Scientist: The target is the HPt domain-containing protein from Ruegeria profundi: MADLPLDADIFDTLQDTMGEGFVEDLVNTFLEEAPGLIKEMKAAMVVGDADKFRRGAHSLKSNANVFGATDLAKQARQLELGGLNSDNGPQIEALEDRYAEASAALIEWRDG

The starting nanobody, numbered sequentially along its chain, is: QVQLVESGGGLVQAGGSLRLSCAASGATSSLYIMTWFRQAPGKEREFVAAVNPRTGETTYLPSVKGRFTISRDNAKNTVYLQMSSLKPEDTAVYYCGGIGVNRGGFFEFIFYWGQGTQVTVSS

Predicted complex (target, then binder):
Amino acid sequence: MADLPLDADIFDTLQDTMGEGFVEDLVNTFLEEAPGLIKEMKAAMVVGDADKFRRGAHSLKSNANVFGATDLAKQARQLELGGLNSDNGPQIEALEDRYAEASAALIEWRDG
Amino acid sequence: QVQLVESGGGLVQAGGSLRLSCAASGATSSLYIMTWFRQAPGKEREFVAAVNPRTGETTYLPSVKGRFTISRDNAKNTVYLQMSSLKPEDTAVYYCGGIGVNRGGFFEFIFYWGQGTQVTVSS
């Protein structure tokens, strides 16, 4: 069985540096703000704004790495490097799947 | 860009007191969560104390609660860790950490930490 969508070493190090209470604050902020990044990427696809698409992908990659959401970060990196292209539809769907997995794991950690 | 510089470490006897300072300098103006963590030789990093700017609340490692106090001087952009009733097991390099949030344009966490200051507590 695959491990949780979060890299345990990265996530444990975050807690050891910031404390569980502040990690919960970071998780809440990420869950609140990250859907907006994906929304901006989708809007950028519609209007053909390659710079906004790449910047949204970059920020999502950076934020995902904070929590060790490595699969989400990898998908965001692929979108950052590849930019706007004909494969963006399936790529965004995969990105949303990786976000759902990461967010569920973060919620389980916060609420469990 | 933010730089964090710790100071105030040193050698102290068990039962003694020290005040650590973490001076923040640089460009970023957003509200920051500020933390202290420590690392003793051969051990993992350990959270010590933090202040939550949203609520004003503080959190402490249970073993230091009641002995250590984190505080912030807004005018000096400095965070303090007042340590009292020090024990040999408090011996470590103490690091200040800070978290900025870039909300202009694209949301992004930004993390900062200093080079550390040595605290040694002798018996």

All the structures and binding outcomes here are computed predictions, not measurements.

What does the replacement F107T in CDR3 do?

Colleague: It is predicted to diminish binding. The binder's Phe107 lies against the target's Thr29, Glu33, Leu37 and Asn63. Threonine keeps the backbone hydrogen bond to Asn63 and adds one to Glu33, but loses Thr29 and Leu37. The new bond apparently cannot repay the lost nonpolar contact, so the starting sequence remains the working design.

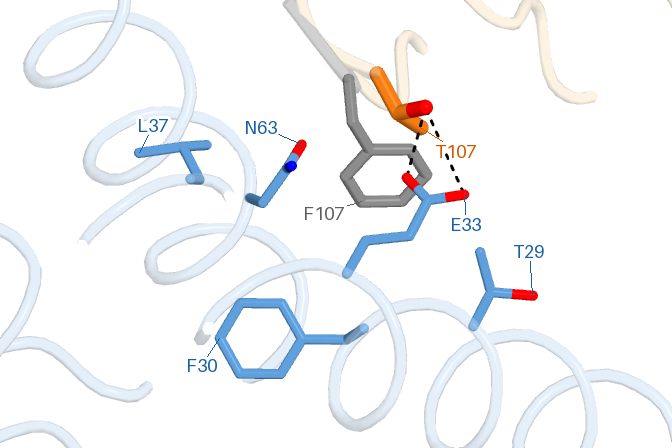
F107T beside target Thr29, Glu33, Leu37 and Asn63, with the old side chain gray, the new one orange and target residues blue. Only one of the repeated predictions is pictured each time, with dashes for its possible hydrogen bonds; the discussion ignores those that don't recur across predictions.

Scientist: What about I99T, also in CDR3?

Colleague: Predicted affinity is about the same, and Ile99 stays. Isoleucine touches the target's Met18 and Leu26, whereas threonine only grazes Leu26. Elsewhere, binder Phe107 gains target Phe30, while binder Phe111 loses target Leu14. The position seems to tolerate a smaller branched residue.

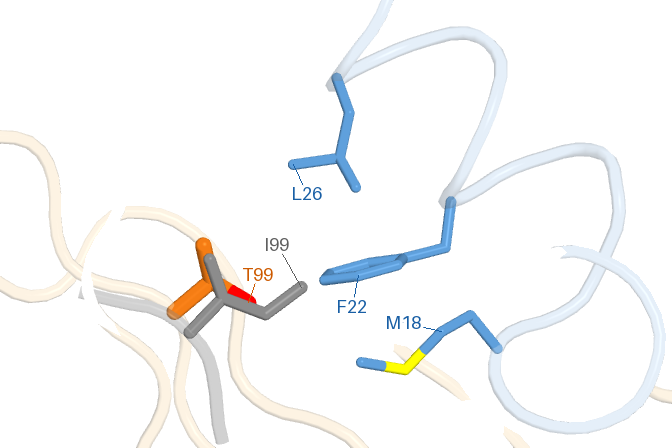
I99T with target Met18, Phe22 and Leu26.

Scientist: And I99Q?

Colleague: Predicted affinity falls sharply, so we keep isoleucine. The complex cannot be modelled reliably, leaving no new contacts to read. Glutamine is longer than threonine, and its polar amide may fit poorly beside the target's nonpolar Met18 and Leu26.

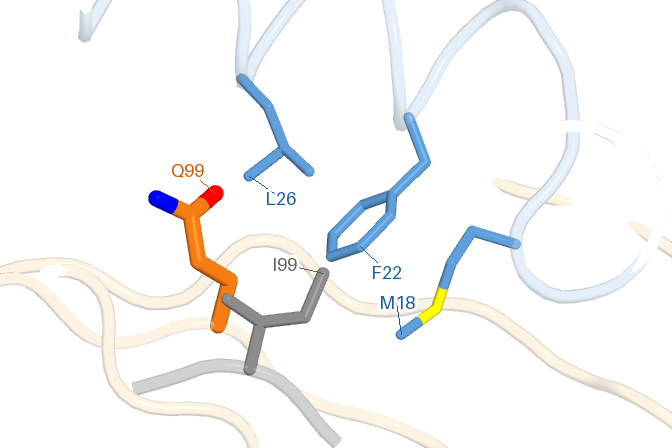
I99Q with target Met18, Phe22 and Leu26.

Scientist: How does I33E+N52V, in CDR1 and CDR2, fare?

Colleague: Predicted affinity decreases, and neither is kept. Both original residues touch the target's Phe22. Glu33 still does, but brings a negative charge near target Asp25, while Val52 merely brushes target Gly21 and Asp25. The binder's Thr35 and Ile99 pick up Phe22, but its Phe47 loses a backbone hydrogen bond to target Asp16. Charge repulsion is plausible, though the two replacements cannot be judged separately.

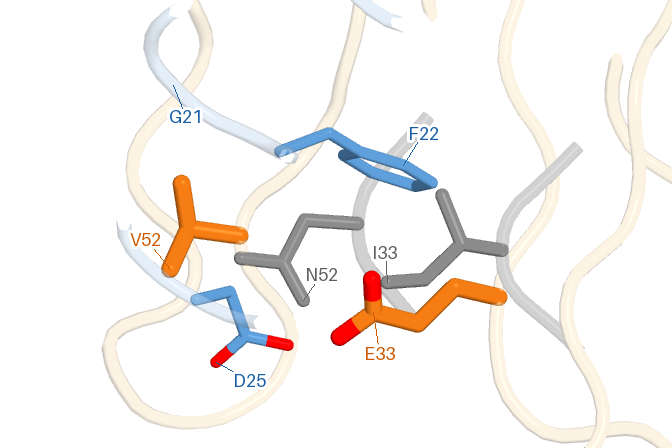
I33E+N52V with target Gly21, Phe22 and Asp25.

Scientist: What happens with E108K+F109L in CDR3?

Colleague: The pair is predicted to diminish binding greatly and is dropped. Binder Glu108 hydrogen bonds to the target's Ser59 and Ser62. Binder Phe109 nestles among target Leu26, Thr29, Phe30, Asn63, Val66 and Phe67, its backbone bonding to Asn63. The variant has no trustworthy pose. Lysine cannot accept hydrogen bonds as glutamate does, and leucine offers less surface than the ring, so either could be responsible.

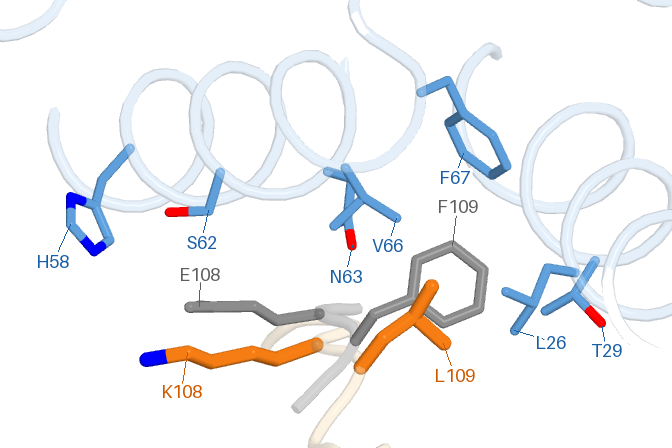
E108K+F109L with target Leu26, Ser62, Asn63, Val66 and Phe67.

Scientist: Back at position 107, what does F107Y do?

Colleague: Predicted affinity falls steeply, and Phe107 stays. Tyrosine adds only a hydroxyl, yet the binder's placement becomes uncertain. Perhaps the space by target Thr29, Glu33 and Leu37 cannot accommodate a longer ring with a polar tip.

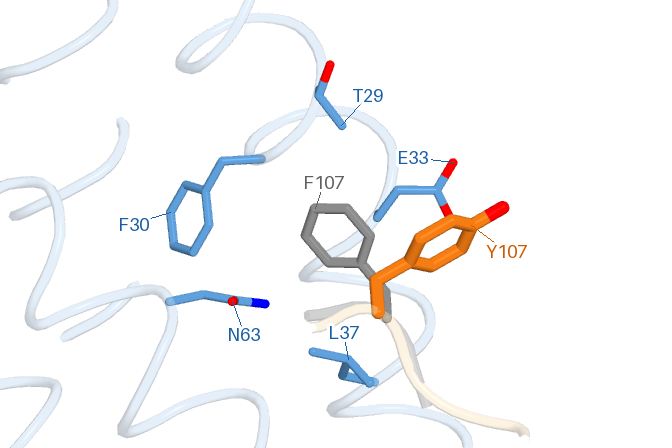
F107Y with target Thr29, Phe30, Glu33, Leu37 and Asn63.

Scientist: And F109Q?

Colleague: There is a large decrease in predicted affinity, with no dependable pose, so it is set aside. This round isolates binder position 109. A polar amide is probably a poor substitute for a ring among the target's Leu26, Phe30, Val66 and Phe67.

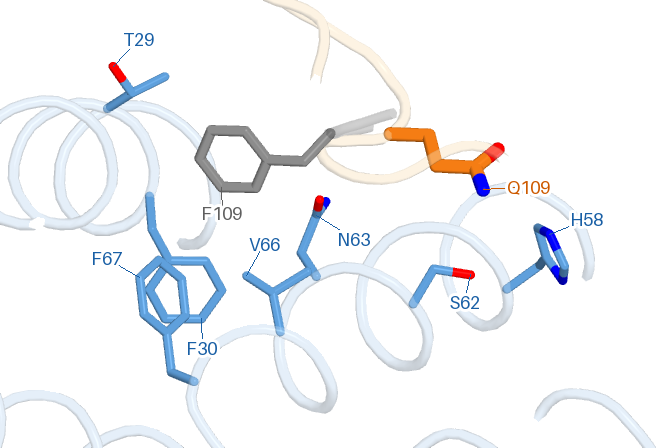
F109Q with target Phe30, Asn63, Val66 and Phe67.

Scientist: What comes of R103Y+F109A, both in CDR3?

Colleague: Predicted affinity falls a long way, and the working design is unchanged. No reliable complex emerges. Tyrosine cannot form binder Arg103's salt bridge with target Glu33, and alanine would leave Phe109's hydrophobic site largely empty. Losing that ring might be enough, given F109Q, but Arg103's share is unknown.

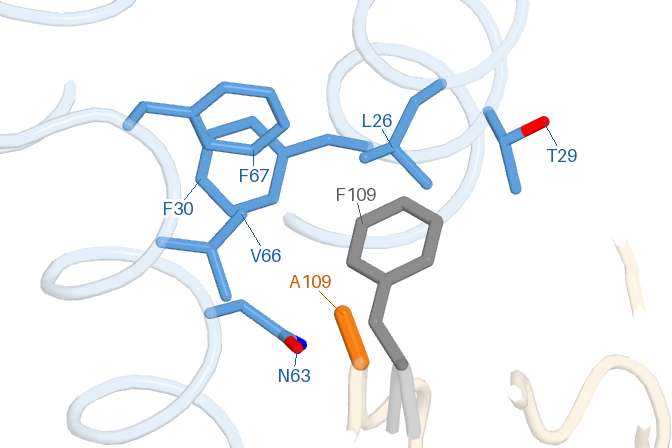
F109A with target Leu26, Phe30, Val66 and Phe67.

Scientist: How about V51A in CDR2?

Colleague: Predicted affinity holds about level, and valine stays. Binder Val51 only skims target Phe22, and alanine makes no lasting contact, so there seems little to lose. Binder Arg54 gains a salt bridge with target Asp25, and binder Phe107 reaches target Phe30, without a net benefit.

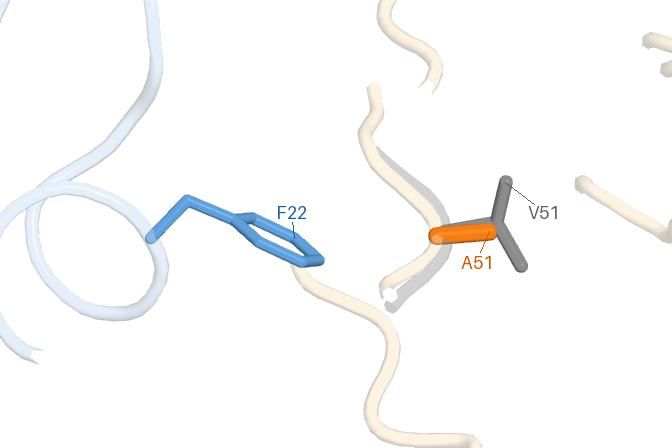
V51A with target Phe22.

Scientist: What does F107E give?

Colleague: It is predicted to diminish binding severely and is not kept. Without a credible pose, I can only infer the cause: glutamate replaces a nonpolar ring with a negative charge where it would face the target's Glu33.

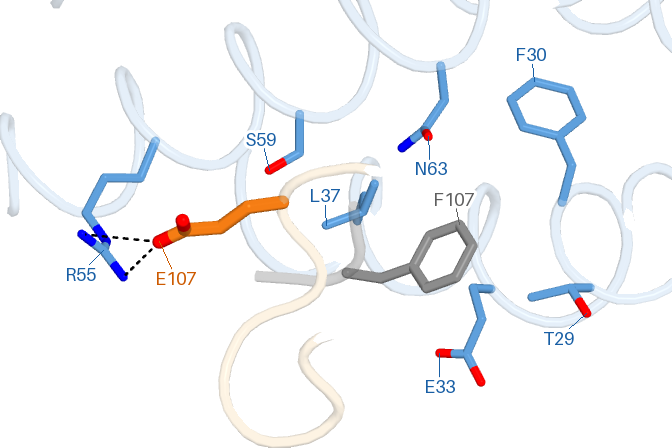
F107E with target Thr29, Glu33, Leu37 and Asn63.

Scientist: And F107I?

Colleague: Predicted affinity is essentially unchanged, so the working design retains phenylalanine. Isoleucine loses target Thr29 and Leu37, but still touches Glu33, and its backbone bonds to Ser59 as well as Asn63. Binder Phe106 also gains contact with Ser59. Since threonine loses Thr29 and Leu37 too, those losses alone cannot explain the earlier result. The common thread seems to be that a nonpolar side chain suits this position better than one with a polar group.

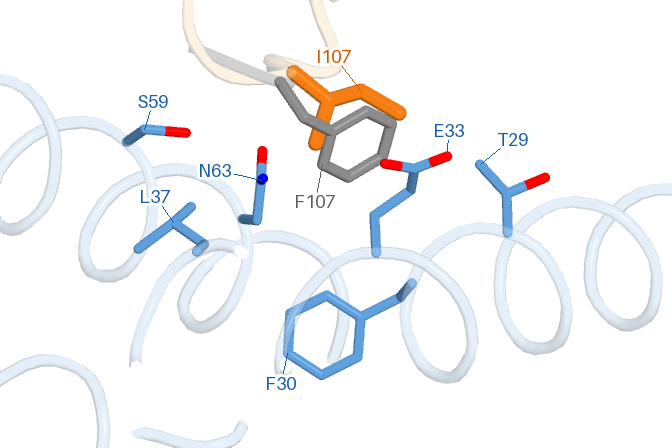
F107I with target Thr29, Glu33, Leu37, Ser59 and Asn63.

Scientist: What about Y32W+I99V, in CDR1 and CDR3?

Colleague: This pair is predicted to boost binding, and both enter the working design. Binder Tyr32 has no steady contact, whereas the larger tryptophan reaches the target's Asp25 and Leu26. Val99 preserves isoleucine's contacts with target Met18 and Leu26. The added ring surface is an appealing explanation, but this round cannot divide the credit.

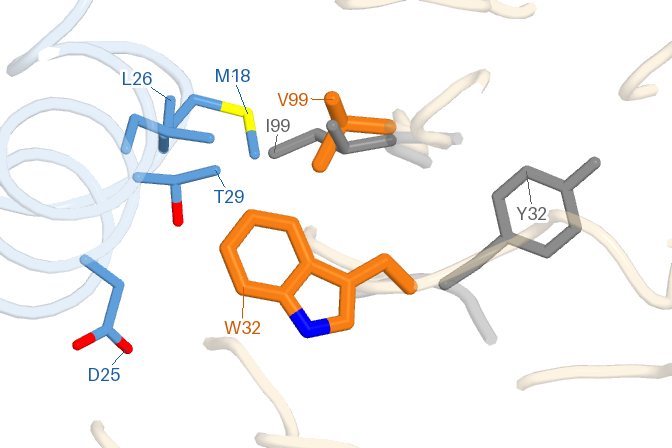
Y32W+I99V with target Met18, Asp25, Leu26 and Thr29.

Scientist: On that background, what does A50K in CDR2 do?

Colleague: Predicted affinity decreases sharply, so Ala50 stays. Lysine keeps alanine's contact with target Phe22 and forms a salt bridge with Asp25. However, binder Thr35 loses target Met18 and its hydrogen bond to the Thr17 backbone, and binder Phe47 loses its backbone bond to target Asp16. New contacts from binder Phe37, Val99 and Phe107 to target Met18, Phe22 and Phe30, respectively, do not compensate. The long side chain probably shifts a closely fitted surface.

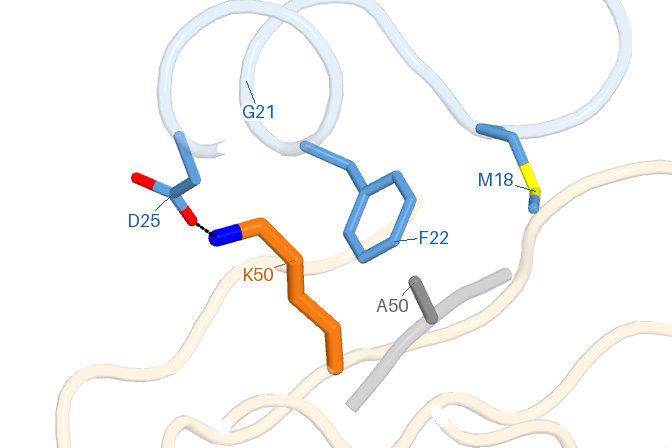
A50K with target Met18, Gly21, Phe22 and Asp25.

Scientist: And F111R in CDR3?

Colleague: Predicted affinity falls heavily, and phenylalanine is retained. Binder Phe111 covers the target's Leu14, Met18 and Val66, while arginine just grazes Val66. Binder Trp32 also loses target Asp25 and Leu26, and binder Glu108 loses its bond to target Ser59. A charge seems ill suited to this greasy patch, and the disturbance spreads beyond it.

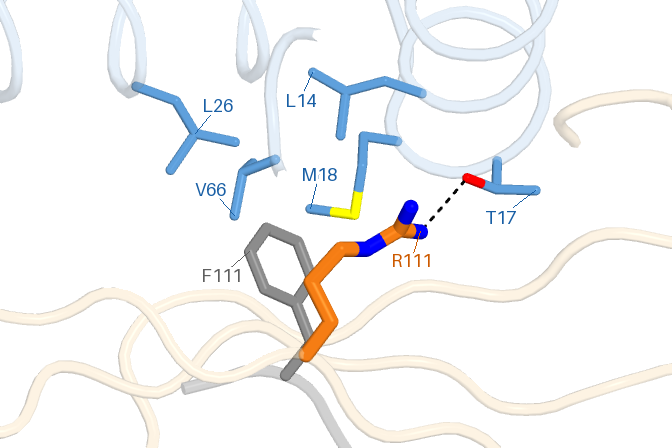
F111R with target Leu14, Met18 and Val66.

Scientist: What is the effect of R54K in CDR2?

Colleague: Predicted affinity rises, and Lys54 joins the working design. Both side chains are positive, and neither contacts the target consistently, so the contacts do not explain the gain.

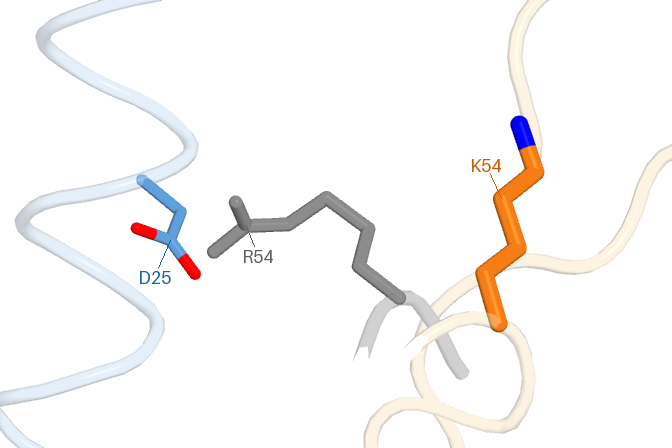
R54K with target Asp25.

Scientist: And its neighbour, P53L?

Colleague: Predicted affinity increases, so Leu53 is carried forward too. Neither proline nor leucine has a steady target contact, but binder Glu57 now rests against target Phe22. Removing proline's backbone constraint may let CDR2 settle differently.

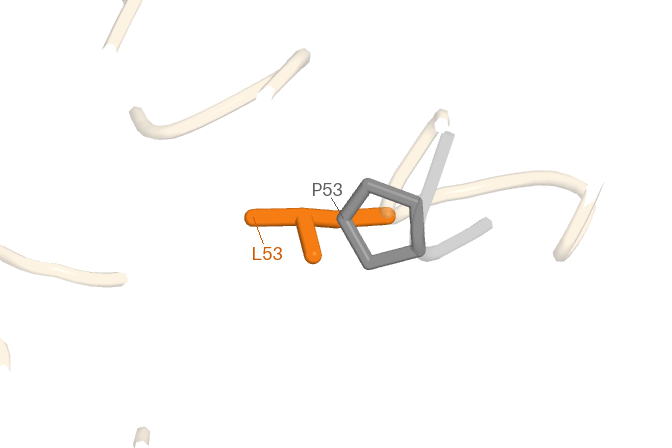
P53L, with no target residue close enough to be drawn.

Scientist: What does W32M in CDR1 do?

Colleague: It is predicted to diminish binding greatly, so tryptophan stays. In the working design, Trp32 spans the target's Asp25, Leu26 and Thr29, while methionine reaches only Leu26. Binder Asn52 gains a hydrogen bond to Asp25 and binder Phe107 touches target Leu37, without making up the difference. This single replacement suggests that the broad ring matters.

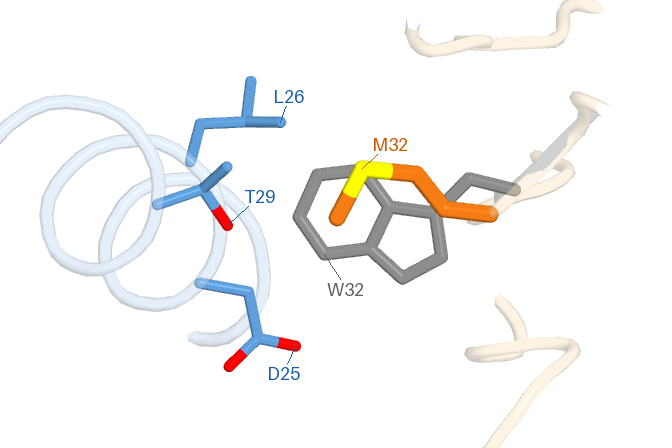
W32M with target Asp25, Leu26 and Thr29.

Scientist: Which design comes out best overall?

Colleague: The one carrying Y32W+P53L+R54K+I99V, with a confidently modelled interface and predicted affinity far above the start: QVQLVESGGGLVQAGGSLRLSCAASGATSSLWIMTWFRQAPGKEREFVAAVNLKTGETTYLPSVKGRFTISRDNAKNTVYLQMSSLKPEDTAVYYCGGVGVNRGGFFEFIFYWGQGTQVTVSS

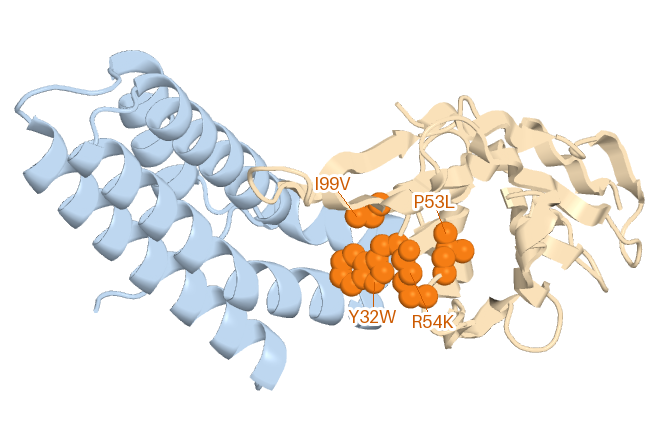
The whole final complex, with the target pale blue, the binder pale orange and the side chains that differ from the start as orange spheres.

Scientist: So what does this target want from a binder?

Colleague: The predictions favor nonpolar coverage of its helices, largely from CDR3. They favor binder Phe109 among target Leu26, Phe30, Val66 and Phe67, and binder Phe111 over target Leu14, Met18 and Val66. Binder position 107 suits phenylalanine or isoleucine, and 99 a compact branched residue. In CDR1, tryptophan is favored at 32, across target Asp25, Leu26 and Thr29. In CDR2, alanine suits position 50 beside target Phe22, while Leu53 and Lys54 are favored without steady contacts of their own.

Other modelled contacts are never tested alone. Binder Arg103 pairs with target Glu33, binder Glu108 bonds to target Ser59 and Ser62, and binder Phe106 lies by target Leu37 and Arg55. The framework's Thr35, Phe37, Phe47 and Trp113 meet the target between Asp16 and Gly19.

The predictions disfavor polar groups at binder positions 107, 109 and 111, glutamine at 99, methionine at 32 and lysine at 50. They may also disfavor an acid at 33, near target Asp25. They favor preserving the close nonpolar fit and backbone hydrogen bonds over gaining a salt bridge at their expense.